A binder for this site on the bacterial ATP synthase delta subunit had to cover a chemically mixed surface. Aliphatic side chains on the target's helices lay among acidic and basic ones, beside a short polar loop, so nonpolar surface had to be buried without leaving charges or hydrogen-bonding groups unpartnered.

The target sequence was: MANVAAARRYAQAAFELARDRGEVSAWRSEVNDVATVLSESQLAPMLADPKIPLEQKFAALERVLVVSPLVMNLAKLLVQKGRSLDARAVADAFNRLADDYEGIAHAEVTTAVELPAERVASIERQLSERFGKKVIATTKVDPTIIGGAIIRVGDRLIDGSIRTRLKLLRRELEGAR

The starting design was a 70-residue minibinder: MSGRERRRRKRRIRRMYPRIARQLKKAEERYAELLKMGDSPEVRKAIRKTELDIAALKYLLEVLKAELAQ

Predicted starting complex, target first:
């Protein structure tokens, strides 16, 4: 079972180190790679197996992971402590800290039909102005939606007159016809 | 390691090798399919995960092959 408190401590330490080095953005992809290899790849059973010698596990990490030395040390530490299966939780906690640090918010946009990339970018800009943060949108298609879009930013649901809000966004983006 | 232990280990490895090789083939086929898809954040993430899984499977096959050669 993943230990959320331990994962948060590893993530906090890694984040502080990345921040002090000016490397927070670069470490995002690297901690995701660590999570993938340690807990989601075909190496995961080997890395979690206490019967496998530690030097074999470290050799595998060095052959498969291409990450900065400090991120490699994090991966090795998680394996050494028997927490390789917690690596996704560590990466997720790191990325939440990085989001807060970089002023990034995530939005989920659900529509009846898939939106063109240009339209998604427009929604991101409008939401960014509204929330004072950089907004990154993930899209979902749900054909059962009748009219408009459902937009969720964090825990907030932008609901009600969603059709009217999309019309207002279109006018603001100078896409009025 | 005793001769009995060594023979038991090699029998296990001979059973594992074709399974891992098949998984590698599937991952390579998945990778080729992903490269045909349009560029998106979701596709880029899937490509990266598949690249790492291919690297893991290739390493495992190298280890198993070396064990059989002993």
């Amino acid at each position: 079972m993943a230990n959320v408190a331990a994962a948060r401590r590893y993530a906090q330490a890694a984040f502080e180190l990345a921040r002090d080095r000016g490397e927070v953005s670069a470490w995002r992809s690297e901690v995701n790679d660590v999570a993938t290899v340690l807990s989601e790849s075909q190496l995961a059973p080997m890395l979690a197996d206490p019967k496998i010698p530690l030097e074999q596990k470290f050799a595998a990490l060095e052959r498969v992971l291409v990450v900065s030395p400090l991120v490699m040390n994090l991966a090795k530490l998680l394996v050494q402590k028997g927490r390789s299966l917690d690596a996704r939780a560590v990466a997720d906690a790191f990325n939440r800290l990085a989001d807060d640090y970089e002023g990034i918010a995530h939005a989920e946009v659900t529509t009846a039909v898939e939106l063109p990339a240009e339209r998604v970018a427009s929604i991101e800009r409008q939401l960014s102005e509204r929330f004072g943060k950089k907004v990154i949108a993930t899209t979902k298609v749900d054909p059962t939606i009748i009219g408009g879009a459902i937009i969720r930013v964090g825990d907030r649901l932008i609901d009600g007159s969603i059709r009217t809000r999309l019309k207002l966004l279109r006018r603001e983006l100078e896409g009025a016809r | 390691m005793s001769g009995r232990e060594r023979r038991r280990r090699k029998r296990r490895i001979r059973r594992m090798y074709p399974r891992i090789a098949r998984q590698l083939k599937k991952a390579e086929e998945r990778y080729a399919e992903l490269l045909k898809m349009g560029d998106s954040p979701e596709v880029r993430k899937a490509i990266r995960k598949t690249e790492l899984d291919i690297a893991a499977l290739k390493y495992l096959l190298e280890v198993l092959k070396a064990e059989l050669a002993q």

Every structure and every verdict on binding here came from computation, and none from experiment.

The binder initially engaged the target through its second helix. Its Arg48, Lys49 and Glu62 formed salt bridges with the target's Asp33, Glu40 and Arg63, respectively, and Leu52, Asp53, Ala56, Leu57, Tyr59 and Leu60 made the contacts in between. A script chose the edits, applying each set to the running best.

The first design combined Gln23Asn with Asp53Phe and underperformed the start in silico by a wide margin. Gln23, on the binder's first helix, had only grazed the target's loop residue Gln42, whereas Asp53 had hydrogen-bonded to that residue's backbone. The variant could not be placed reliably on the target. A phenyl ring cannot make that bond, which made Phe53 the likelier cause, although the edits were not separated.

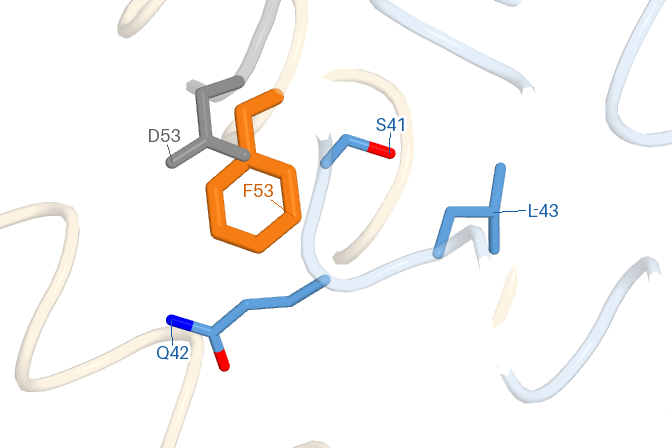
Asp53Phe beside target Ser41, Gln42 and Leu43, with the old side chain in gray, the new one in orange and target residues in blue. Here and below, any dashes link polar atoms that lie close in one sampled model; some don't hold up in repeat predictions, and the text doesn't count them.

Lys49Ser with Leu52Thr was predicted to weaken binding severely. Lys49 had paired with the target's Glu40, albeit near the like charge of Arg88, and Leu52 had rested against target Asp33, Thr36 and Val37. No dependable binding mode emerged. The shorter, polar replacements plausibly cost both a salt bridge and nonpolar packing, in unknown proportions.

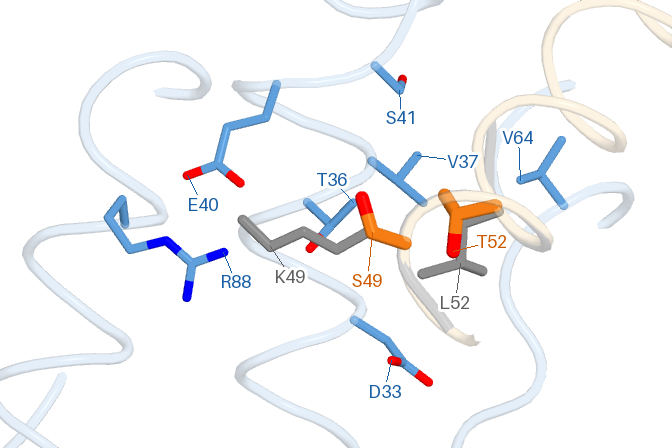
Leu52Thr and Lys49Ser, overlaid on the earlier pose, near target Asp33, Thr36, Val37, Glu40 and Arg88.

A design carrying Arg48Trp and Leu57His came out far behind in the prediction. Tryptophan could not reproduce the ion pair between Arg48 and the target's Asp33, and histidine put a rigid ring where Leu57 had lain against target Gln42. With the binder's placement uncertain, neither edit could be singled out.

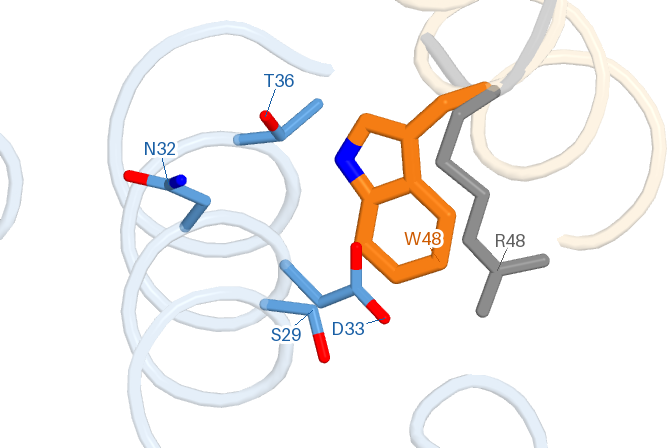
Arg48Trp, superimposed on the earlier pose, with target Ser29, Asn32, Asp33 and Thr36.

Glu62Tyr, made alone, was predicted to destabilize the complex. The glutamate had formed a salt bridge with the target's Arg63, which the tyrosine merely brushed. An aromatic ring can stack on a guanidinium group, but here it apparently offered no adequate substitute for a negative charge.

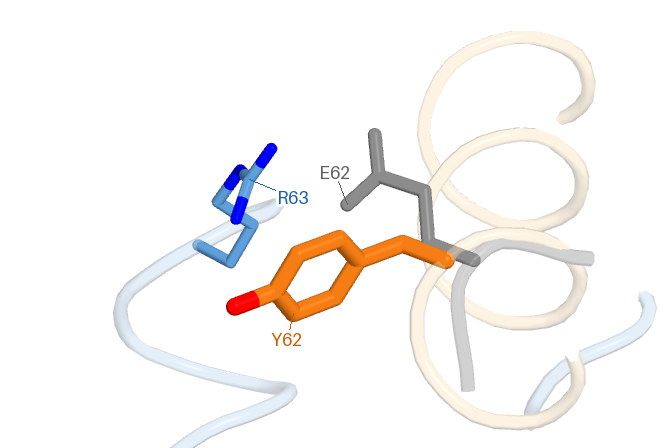
Glu62Tyr next to target Arg63.

Leu52Asn together with Glu62Gln underperformed heavily in silico. Asparagine brought a polar amide to the target's Asp33, Thr36 and Val37, where leucine had packed, while glutamine neutralized the partner of target Arg63. No credible pose was found. Losing that salt bridge had been less damaging in Glu62Tyr, which suggested that Asn52 contributed.

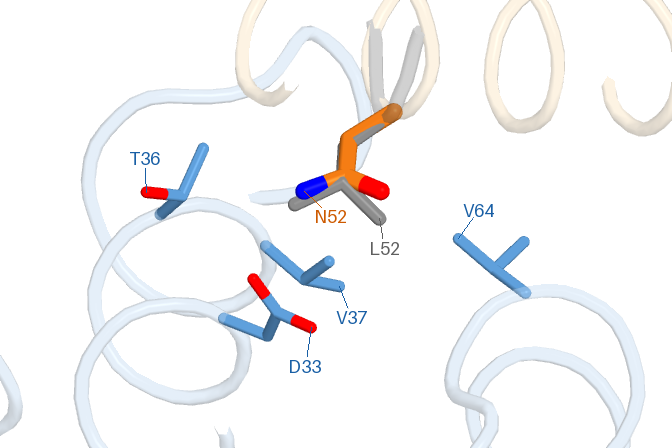
Leu52Asn, laid over the earlier pose, among target Asp33, Thr36, Val37 and Val64.

With Tyr59Val, binding was predicted to weaken sharply. Tyr59 had packed against the target's Ala60 and Arg63. Valine kept those neighbours and also touched target Val64, as did the binder's Ala55, but Asp53 lost its hydrogen bond to the backbone of target Gln42. The smaller, β-branched residue may have let the helix settle differently, at the expense of its hold on the loop.

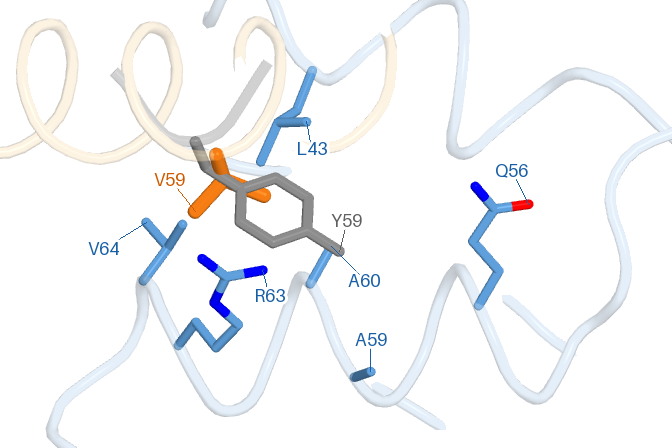
Tyr59Val facing target Ala60, Arg63 and Val64.

Gln23Asn paired with Leu57Ile outperformed the starting design in silico. Asn23 still only skimmed the target's Gln42, and Ile57 packed against it as leucine had. The new contact lay elsewhere, between the binder's Asp53 and target Ser41, perhaps reflecting a closer fit to the loop. Neither edit could be credited alone, though the tolerance of Asn23 here deepened the earlier suspicion of Phe53. Both edits were carried forward in the new running best.

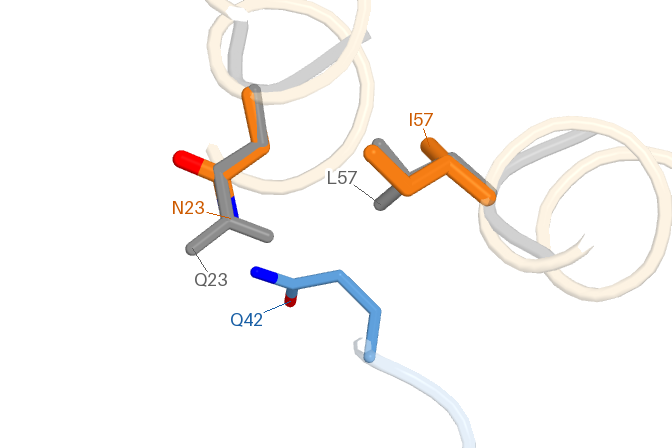
Leu57Ile and Gln23Asn around target Gln42.

The binder edits Glu42Asp and Asp53Glu left predicted binding essentially unchanged and were not kept. The binder's Glu42 had scarcely reached target Thr138, and aspartate made no persistent contact. Glu53 preserved both the packing on target Ser41 and the hydrogen bond to the Gln42 backbone, although the binder's Leu60 lost touch with target Leu43. Either acidic side chain therefore seemed able to serve at position 53.

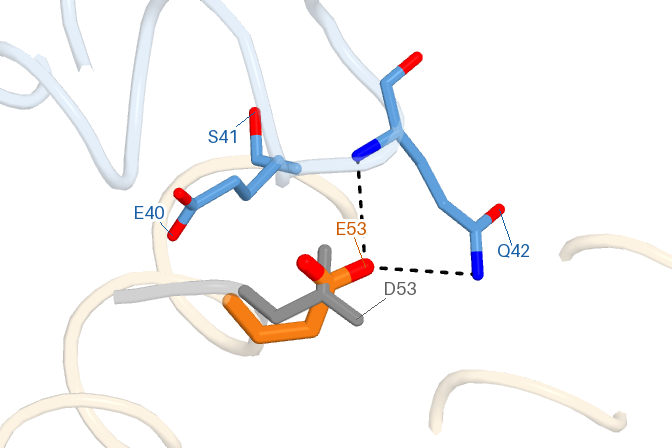
Asp53Glu alongside target Glu40, Ser41 and Gln42.

Ile20Val, on the first helix, came out level with the running best in the prediction and was set aside. Neither side chain contacted the target consistently. The packing of the binder's Asp53 on target Ser41 disappeared without evident cost, so that contact alone probably did not explain the earlier gain.

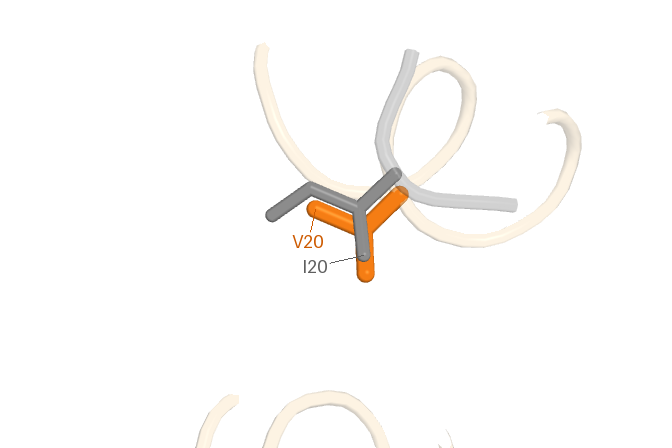
Ile20Val, with no target residue near enough to be drawn.

Ile57Ser was predicted to strengthen binding. Isoleucine had simply packed against the target's Gln42, whereas serine hydrogen-bonded to it. The binder's Ile20 now also packed on Gln42 and bonded to it through the backbone, and in this model Asn23 formed a hydrogen bond to it as well. A small hydroxyl side chain seemed to suit the polar glutamine while leaving it room to reach the first helix. The running best now carried Asn23 and Ser57.

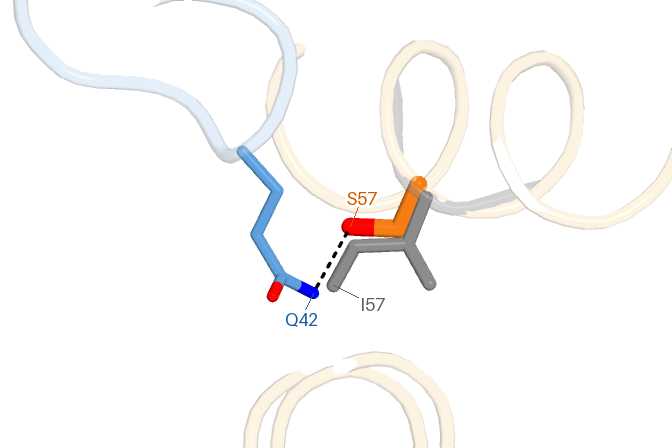
Ile57Ser beside target Gln42.

Ala56Met was predicted to destabilize the complex substantially. Alanine had touched only the target's Leu43, while methionine also reached Val37, Ser41, Gln42 and Val64. However, the binder's Ile20 lost its packing and backbone bond to Gln42, and Asn23 lost its hydrogen bond. The added bulk probably wedged the loop away from the first helix, so wider contact at one position came at the cost of the polar network nearby.

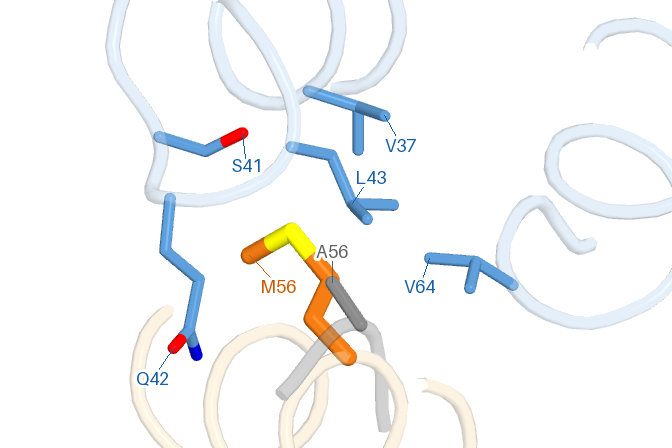
Ala56Met amid target Val37, Ser41, Gln42, Leu43 and Val64.

Lys49Arg made no appreciable difference in silico, and lysine was retained. In the running best, Lys49 lay against the target's Thr36 and paired with Glu40, still close to Arg88. Arginine reproduced this arrangement, including the like-charge approach, consistent with a position that accepted either long, basic side chain.

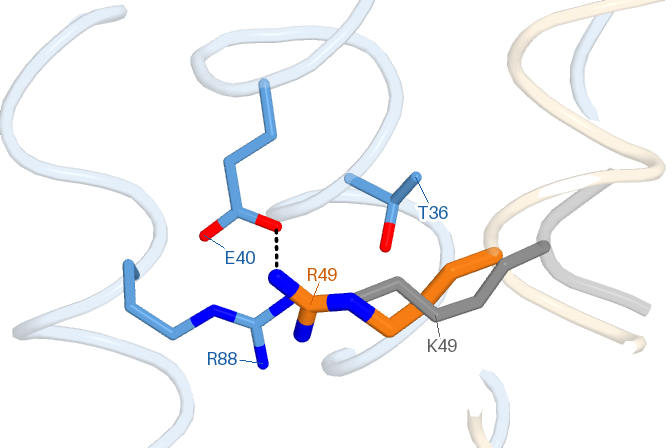
Lys49Arg with target Thr36, Glu40 and Arg88.

Arg12Tyr with Arg19Ser neither gained nor lost ground in the prediction, and the running best stood. Both positions lay on the first helix. Residue 12 had no lasting contact with the target in either form, and residue 19 stayed at the fringe of target Gln42, so these arginines appeared to contribute little to the interface.

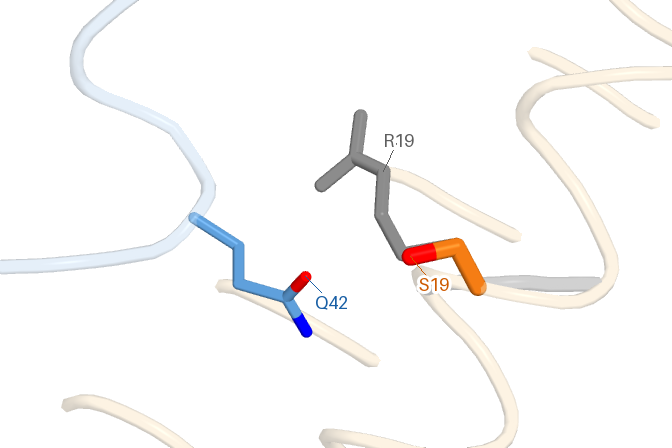
Arg19Ser near target Gln42.

Ile20Val, now made in the Ser57 background, performed on a par with the running best in silico and was not adopted. Residue 20 had by then joined the interface, but valine kept both the packing on the target's Gln42 and the hydrogen bond to it. That bond used the binder's backbone, which presumably explained why losing a methyl group mattered so little.

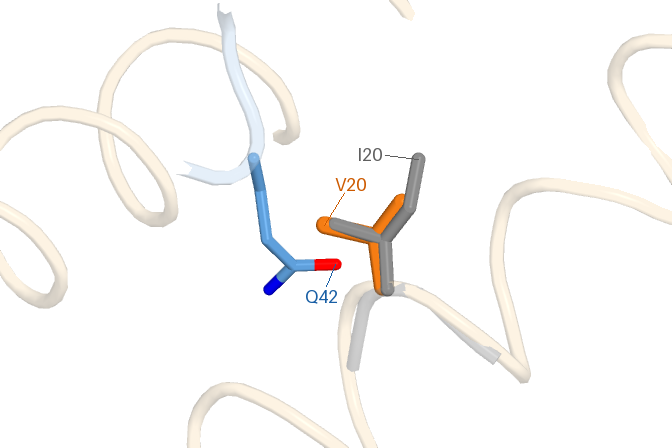
Ile20Val against target Gln42.

Leu24Lys combined with Leu52Glu fell far behind in the prediction. Leu24, on the first helix, had made only glancing contact with the target's Gln42, while Leu52 had covered Asp33, Thr36 and Val37. The variant had no well-defined position on the target. A carboxylate at 52 would face both an acid and a nonpolar patch, although Lys24 might also have disturbed the binder's own packing.

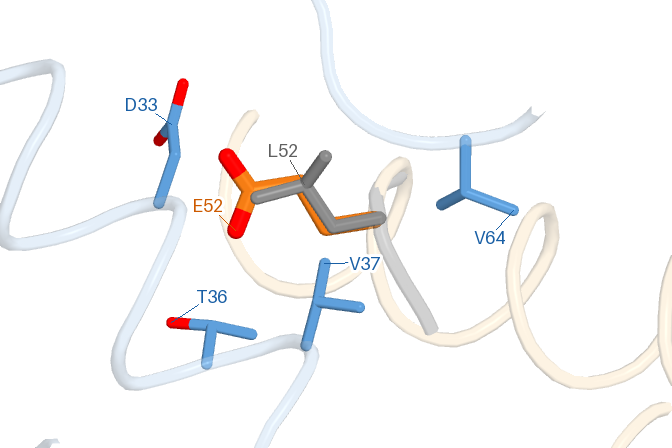
Leu52Glu, mapped onto the earlier pose, near target Asp33, Thr36, Val37 and Val64.

The best design overall differed from the start only by Gln23Asn and Leu57Ser. It far outperformed the start in silico, and its interface was modelled with confidence.

Its sequence was: MSGRERRRRKRRIRRMYPRIARNLKKAEERYAELLKMGDSPEVRKAIRKTELDIAASKYLLEVLKAELAQ

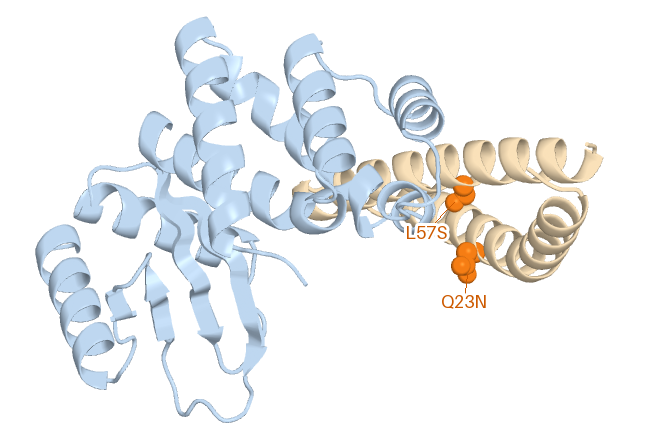
The whole final complex, with the target in pale blue, the binder in pale orange and the side chains that differ from the start as orange spheres.

Overall, the predictions favored a binder that surrounded the target's Gln42 with hydrogen-bonding partners: a small serine at 57, asparagine at 23, the backbone of an isoleucine or valine at 20, and an acidic residue at 53 to engage the loop backbone. Beside these, they favored a small alanine at 56 against target Leu43 and a large tyrosine at 59 over Ala60, Arg63 and Val64. Leu60, never varied, also covered Gln42 and Leu43. Leucine at 52 appeared to suit the patch around target Val37, since every polar replacement fared badly, though always alongside another edit.

At the edges, the preferred designs matched the target's charges, with Glu62 opposite Arg63, lysine or arginine at 49 opposite Glu40, and Arg48 opposite Asp33, the last supported only by a paired edit. The predictions argued against adding bulk at 56, shrinking 59 or removing the charge at 62 and, less conclusively, against a polar residue at 52 or an aromatic one at 53.